Substitutions at the interface of a nanobody with the sulfur carrier protein ThiS

The nanobody covers a patch of ThiS made up of the end of a helix, the loop that follows it, a short turn between two strands, and a strand near the C-terminus. The patch mixes hydrophobic side chains with exposed backbone and a few charges. All structures and effects on binding described here are computed, not measured.

Target sequence: MNHALPPDPPRATVTLGGEPHPLLPGDTLAALLQRLGHAPEAVATAVNGAFVARALRDSHVLRDGDQVHCFKPIVGG

Starting nanobody: QVQLQESGGGLVQSGGSLRLSCAASRNDSEISYAGWYRQAPGNQRELVASINARGRAIYVDSVKGRFTISRDIAENTVYLQMNSLNPEDTAVYYCKGLVWNSDFEYWYWGKGTQVTVSS

The two are predicted to dock like this:
């Protein structure tokens, strides 16, 4: 039995936690955090060195090669 | 320095059970997302199971119903309960975790623990 399916194309990735992490088509920053299981208020985030506010994560579409950082949120903020 | 350490491997007869543990070297270095991987001789390292920060688990088909991944937040430890083991499960098992190191999350690998299932 041969494997008749075509090879999958290379998956897009972001850098997360210092390593490549696979993206799903159309991933936003919010969707990625949801898959990781992070509550929205439990992390602060930056993409390519620019802070992305919690309210903007749903509209921030991630692209191949983006650098995503998750870090501790500021207390009281 | 944050490090992950696996334990619980060993030799077990077919049909037996083992429980693997993965602990961070520091209690203040919370493991938020983790996975167990395995590598048999001559094969690539492959995902076995993962658990996200909220406790949602995903399994590869070959281990569904036999393996359970879980996390003890208080002990900062991730477990893999392996039941109904067969010789095809023989491999070095590695923990990979997304771990808070000071203010940022980073990925870490454990050093691996050998699981050998005899017929």
């Amino acid at each position: 039995m041969n494997h008749a399916l075509p090879p999958d194309p290379p998956r897009a990735t972001v850098t997360l936690g210092g390593e490549p992490h696979p993206l799903l088509p159309g991933d936003t920053l919010a969707a990625l955090l949801q898959r990781l299981g992070h509550a929205p208020e439990a992390v602060a985030t930056a993409v390519n060195g620019a802070f992305v506010a919690r309210a903007l994560r749903d509209s921030h579409v991630l692209r191949d090669g983006d650098q995503v950082h998750c870090f501790k949120p500021i207390v009281g903020g | 320095q944050v490090q992950l350490q696996e334990s619980g491997g060993g030799l077990v007869q077919s049909g037996g059970s083992l429980r693997l543990s993965c602990a961070a070297s520091r209690n203040d270095s919370e493991i938020s997302y983790a996975g167990w991987y395995r590598q048999a001789p001559g094969n690539q390292r492959e995902l076995v199971a993962s658990i996200n920060a909220r406790g949602r688990a995903i399994y590869v088909d070959s281990v569904k119903g036999r393996f359970t991944i879980s996390r003890d937040i208080a002990e900062n430890t991730v477990y893999l309960q392996m039941n109904s083991l067969n010789p095809e499960d023989t491999a070095v098992y590695y923990c990979k975790g997304l771990v808070w190191n000071s203010d940022f999350e980073y990925w870490y690998w454990g050093k691996g623990t050998q699981v050998t299932v005899s017929s």

Numbering is sequential along each chain, not by an antibody scheme. All substitutions are in the binder, and each design is compared with its parent, the best design up to that point.

The first design combines Ala53Asp in CDR2 with Tyr106Gly in CDR3. Ala53 shares a backbone hydrogen bond with target Leu36 and rests against Gly37, while Tyr106 only grazes target Gly17. The design is a much poorer predicted binder, and no reliable complex emerges. An acid may sit badly among the carbonyls at the helix end, or glycine may loosen CDR3.

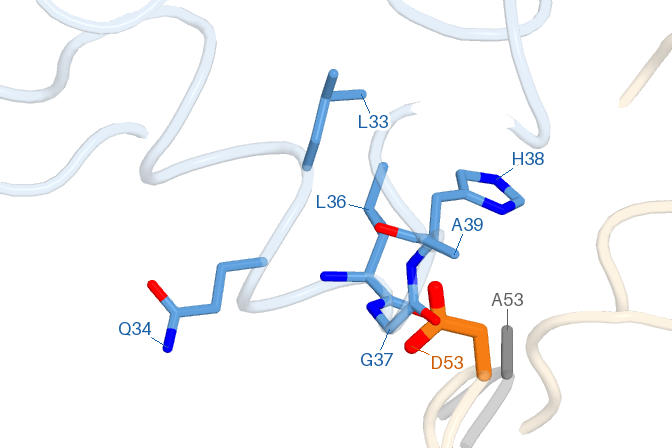
Ala53Asp overlaid on the parent's pose near target Leu36 and Gly37, with the old side chain gray, the new one orange and target residues blue. Only one of the repeated predictions is pictured each time, with dashes for its possible hydrogen bonds; the description keeps to bonds found in a majority of the models.

Arg54Gln and Lys96Tyr alter a CDR2 residue lying against target Gly37 and a CDR3 lysine that forms a salt bridge with target Glu19. The predicted effect is strongly negative. The binder's placement becomes uncertain, perhaps because a bulky, neutral ring suits the neighborhood of Glu19 less well than a flexible cation.

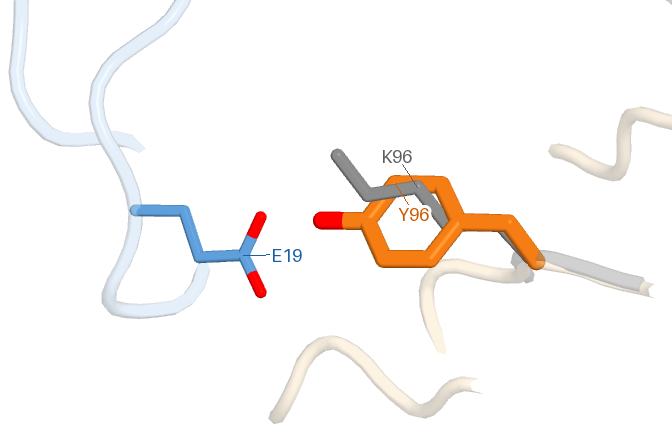
Lys96Tyr overlaid on the parent's pose beside target Glu19.

Tyr33Leu, Asn52Gln and Arg54Ala all fall around the target's helix end. Tyr33, in CDR1, touches target Leu36; Asn52 contacts Leu36 and Gly37 and hydrogen bonds to the Arg35 backbone; and Arg54 meets Gly37. This combination is expected to be a far weaker binder, with no dependable pose. Shrinking two side chains while lengthening a hydrogen-bonding one plausibly spoils the fit.

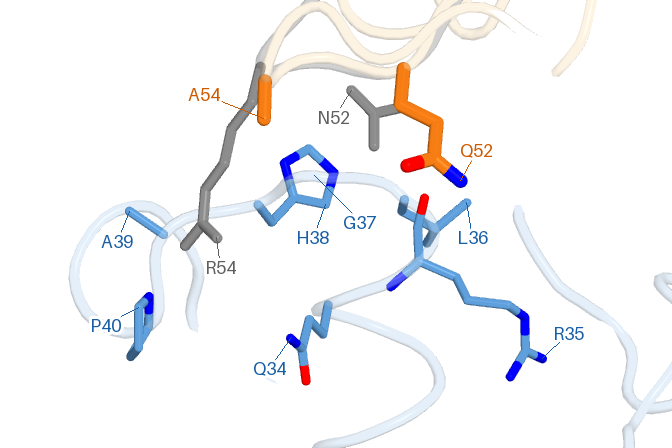
Asn52Gln and Arg54Ala overlaid on the parent's pose near target Arg35, Leu36 and Gly37.

Arg54Tyr is paired with Asp103Leu, changing the side chain over target Gly37 and a CDR3 residue whose backbone hydrogen bonds to that of target Lys72. The pair is predicted to be harmful. Tyr54 reaches both Gly37 and Ala39, and Leu103 keeps the backbone bond and leans on Lys72. These added contacts do not explain the decline, though removing an acid near a lysine might.

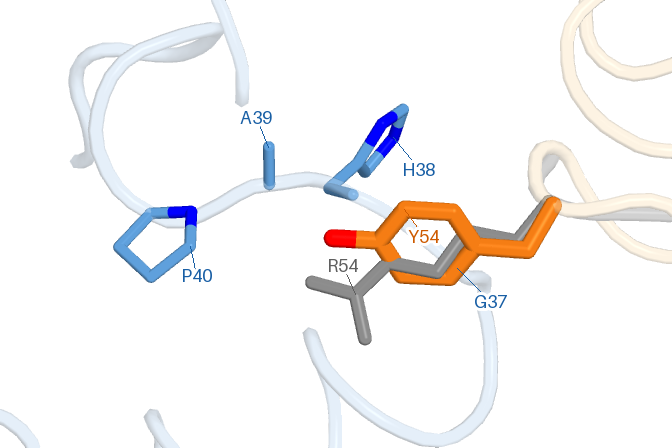
Arg54Tyr beside target Gly37 and Ala39.

Trp100Ile, Glu105Val and Tyr106Asn come together in CDR3. Trp100 lies across target Val43, Cys70, Phe71 and Lys72; Glu105 hydrogen bonds to target His38 and, backbone to backbone, to Cys70; and Tyr106 skims Gly17. The result is a much poorer predicted binder that has no well-defined position. Isoleucine probably cannot cover the same surface as an indole, and valine has no polar group to offer His38.

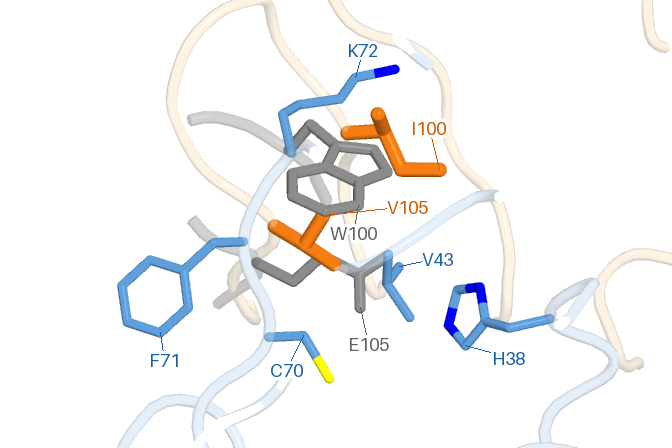
Trp100Ile and Glu105Val with target His38, Val43, Cys70, Phe71 and Lys72.

Ser29Ala changes a CDR1 residue with no consistent target contact, and Tyr106Pro replaces the ring that brushes target Gly17. Together they are expected to give a weaker binder. Pro106 remains marginal to Gly17, but its neighbor Glu105 loses the backbone bond to target Cys70. Proline's constrained backbone may pull this stretch out of alignment.

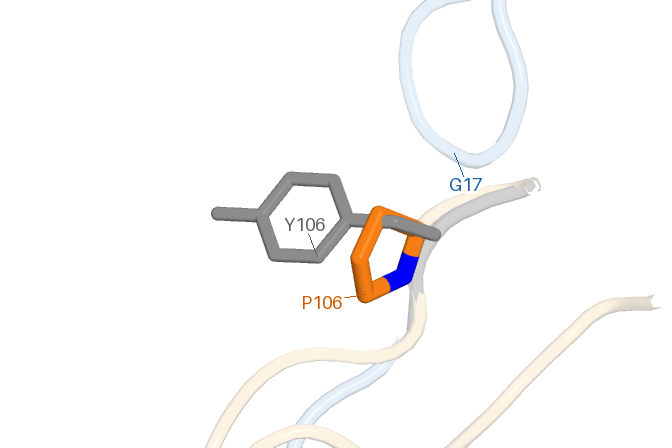
Tyr106Pro near target Gly17.

Arg54Tyr, at the contact with target Gly37, is next combined with Trp107Phe in CDR3. Trp107 hydrogen bonds to the backbone of target Leu16, pairs its own backbone with Gly17, and rests on Gly17 and Glu19. This design is a better predicted binder and becomes the parent. Tyr54 stays on Gly37 and adds a hydrogen bond to the target's Ala39 backbone. Phe107 gives up the bond to Leu16 but presses against that residue and keeps the other contacts. Nearby, binder Tyr33 reaches target His21, framework Trp109 hydrogen bonds to Glu19, and Lys96 still touches Glu19 without the salt bridge. The smaller ring may let these neighbors settle closer, although either substitution could account for the gain.

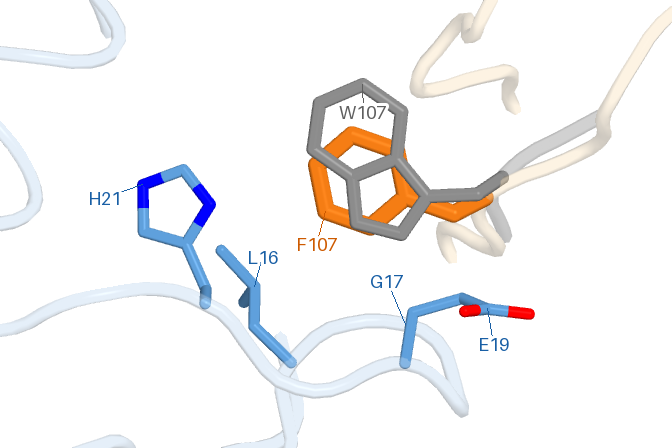
Trp107Phe with target Leu16, Gly17, Glu19 and His21.

Trp100Tyr, Ser102Gly and Tyr106Arg change the indole spanning target Val43 and Cys70 to Lys72, along with two residues that lie at the fringes of target Lys72 and Gly17, respectively. Their predicted effect is negative. Tyr100 retains Phe71 and Lys72 but loses Val43 and Cys70, while the other two positions stay peripheral. The reduced reach of a single ring is the likeliest cause.

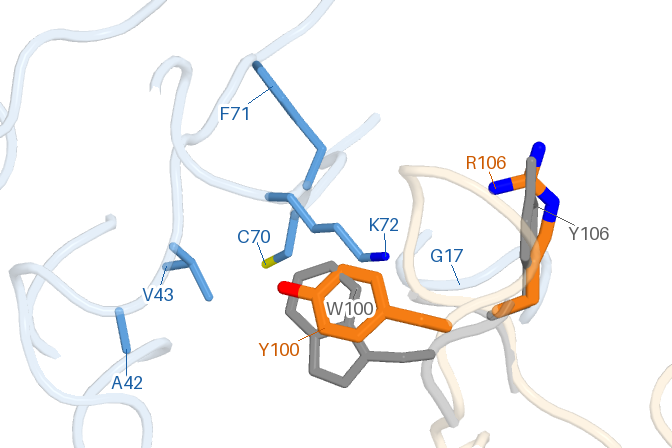
Trp100Tyr and Tyr106Arg with target Gly17, Val43, Cys70, Phe71 and Lys72.

Tyr54Leu accompanies Trp100Tyr, so the ring that meets target Gly37 and Ala39 changes along with the indole over the C-terminal strand. A far weaker binder is expected, and the complex is poorly defined. Leucine cannot supply a side-chain hydrogen bond to Ala39, so two separate anchors may be weakened at once.

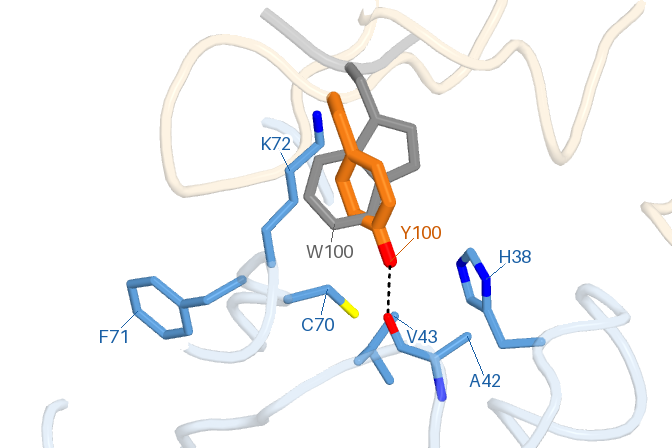
Trp100Tyr near target Val43, Cys70, Phe71 and Lys72.

Another design contains only Trp100Tyr and Ser102Gly, at the broad contact around target Phe71 and the faint one with Lys72. It is predicted to be very harmful, leaving no trustworthy pose. The same pair fares less badly with Tyr106Arg present, which suggests that Arg106 helps in this background, though its slight contact does not show how.

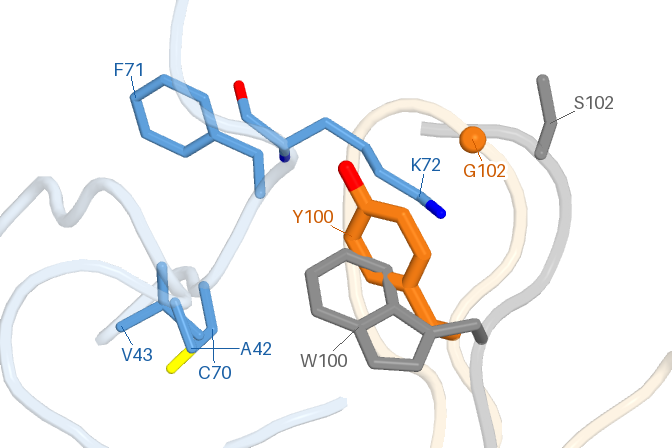
Trp100Tyr and Ser102Gly overlaid on the parent's pose near target Phe71 and Lys72.

Ala53Arg and Glu105Ile replace the small residue against target Leu36 and Gly37 and the glutamate that touches and hydrogen bonds to target His38 and Cys70. This is a much poorer predicted binder, for which no credible arrangement is found. Arginine may crowd the helix end, and isoleucine, like valine, cannot hydrogen bond to the His38 side chain.

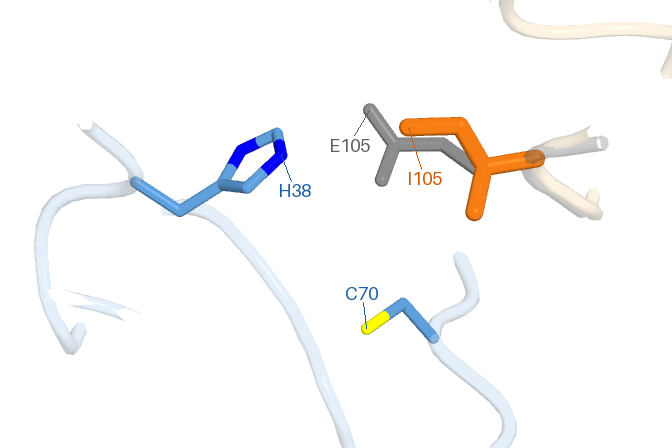
Glu105Ile beside target His38 and Cys70.

Leu98Phe and Asp103Gln affect a CDR3 leucine in contact with target Leu36 and the aspartate whose backbone pairs with target Lys72. The predicted effect is large and negative. Phe98 meets target Leu16 and Cys70 instead of Leu36, while Gln103 holds the backbone bond and also touches Lys72. The ring may be too large for the leucine's niche, and position 103 again loses its charge.

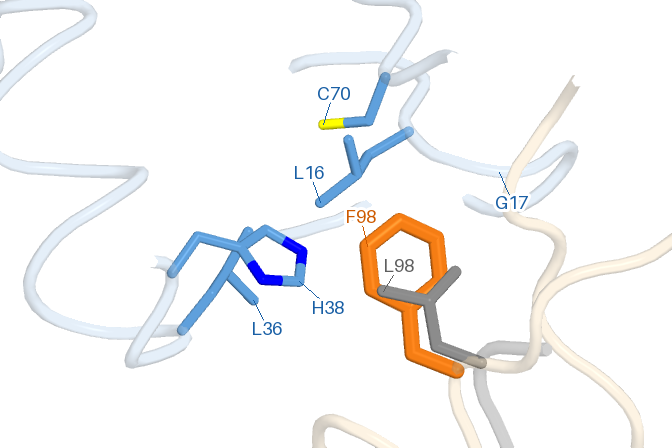
Leu98Phe among target Leu16, Leu36 and Cys70.

Tyr54Leu, Trp100Tyr and Tyr106Arg together change the contacts with target Gly37 and Ala39, with the patch around Phe71, and with the edge of Gly17. The design is expected to be a much weaker binder. A pose is obtained, unlike for the same pair without Arg106, but Leu54 touches only Gly37, Tyr100 only Lys72, and Arg106 remains marginal. The thinning of both aromatic contacts probably explains the loss.

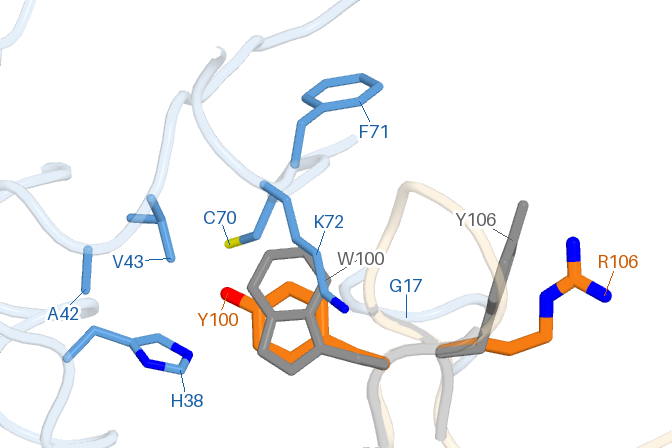
Trp100Tyr and Tyr106Arg with target Gly17, Phe71 and Lys72.

Tyr54Leu and Trp100Tyr, at the same contacts near target Gly37 and Phe71, are also combined with Asn101Glu, at a CDR3 position with no lasting target contact. The set is predicted to be severely harmful. No settled pose results, as with the pair alone, so the added acid appears not to compensate.

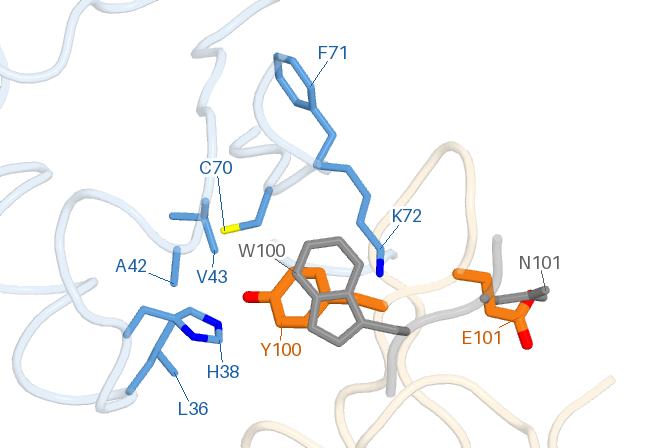
Trp100Tyr and Asn101Glu overlaid on the parent's pose near target Val43, Phe71 and Lys72.

Asn101Asp, Ser102Gly and Tyr106Arg involve one residue that makes no regular contact and two that just reach target Lys72 and Gly17. The predicted effect is positive, and all three are carried forward. Their own contacts are unchanged, though binder Trp109 now also rests against target Glu19. An effect on loop shape or charge is possible, but the contacts offer little explanation. The result does point to Trp100Tyr as the liability in the earlier design that shared Gly102 and Arg106.

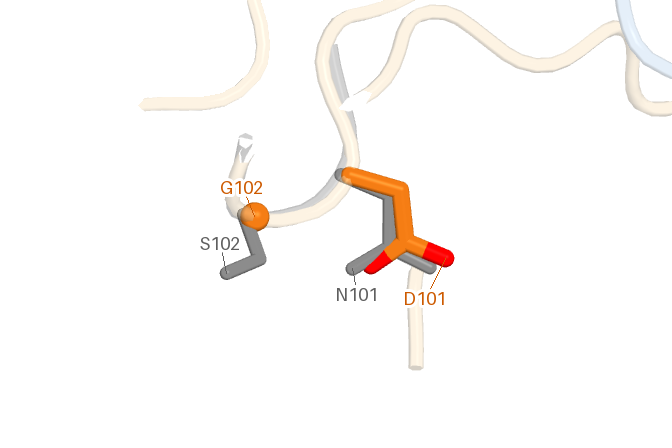
Ser102Gly and Asn101Asp, with no target residue close enough to be drawn.

Gly102Asp, Glu105Met and Phe107Trp alter the glycine at the margin of target Lys72, the glutamate bonded to His38 and Cys70, and the ring over Leu16, Gly17 and Glu19. The outcome is a far poorer predicted binder. Asp102 stays peripheral, and Met105 keeps the packing and the Cys70 backbone bond but not the hydrogen bond to His38. Trp107 regains its bond to Leu16 and the Lys96 salt bridge returns, while Tyr33 leaves His21 and Trp109 loses its bond to Glu19. That reversal suggests ring size at 107 governs the local arrangement, but the missing His38 bond may matter as much.

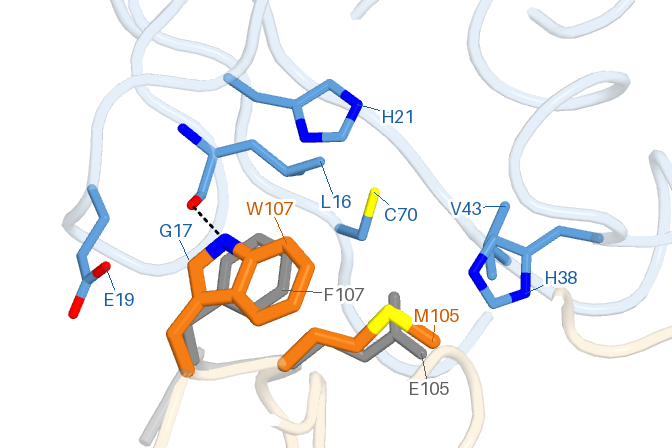
Phe107Trp and Glu105Met with target Leu16, Gly17, Glu19, His38 and Cys70.

Glu30Asp and Ser32Gly lie in CDR1, where Glu30 has no persistent target contact and Ser32 lightly meets target His38. The design is expected to be a stronger binder, and both substitutions are kept. Neither new residue engages the target, and binder Glu105 no longer packs against His38, although their hydrogen bond remains. The contacts do not account for the improvement.

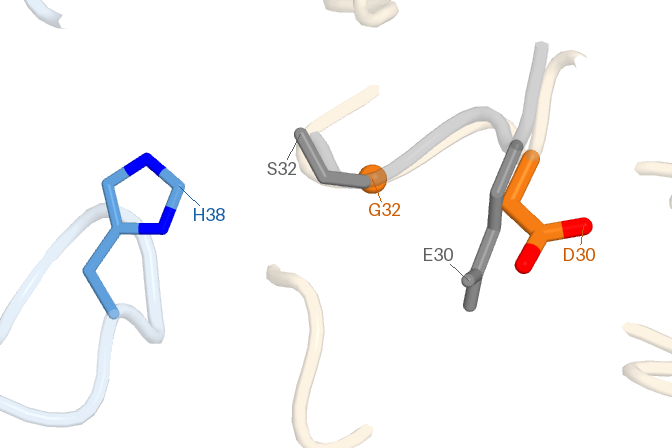
Ser32Gly and Glu30Asp with target His38.

The best design overall therefore carries Glu30Asp, Ser32Gly, Arg54Tyr, Asn101Asp, Ser102Gly, Tyr106Arg and Trp107Phe. It is a far better predicted binder than the starting nanobody, and its interface is modelled with confidence.

Final nanobody: QVQLQESGGGLVQSGGSLRLSCAASRNDSDIGYAGWYRQAPGNQRELVASINAYGRAIYVDSVKGRFTISRDIAENTVYLQMNSLNPEDTAVYYCKGLVWDGDFERFYWGKGTQVTVSS

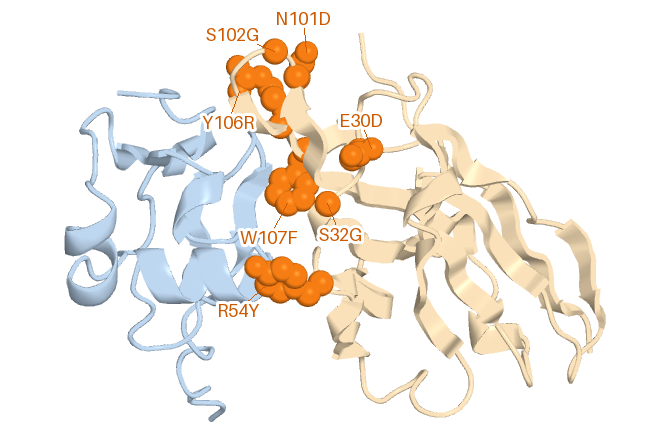
The final complex, with the target pale blue, the binder pale orange and side chains that differ from the start as orange spheres.

Because substitutions were always made in groups, the preferences at single positions are inferences. At the target's helix end and following loop, the predictions favor binder Tyr33 and Leu98 against Leu36, a short amide at 52 for the Arg35 backbone, a small alanine at 53, and a tyrosine at 54 that can reach the Ala39 backbone. Along the target's C-terminal strand they favor tryptophan at 100, Phe104 against Phe71, and acids at 103 and 105, whose backbones pair with Lys72 and Cys70, with Glu105 also bonding to His38. At the target's Leu16 to Glu19 turn, they favor phenylalanine at 107, flanked by Lys96 and Trp109. The predictions count against a smaller side chain at 100, a nonpolar one at 105, a neutral one at 103, larger charged residues at 53, new rings at 96 or 98, and proline at 106. Peripheral positions in CDR1 and CDR3 leave room for predicted gains, provided these central contacts are preserved.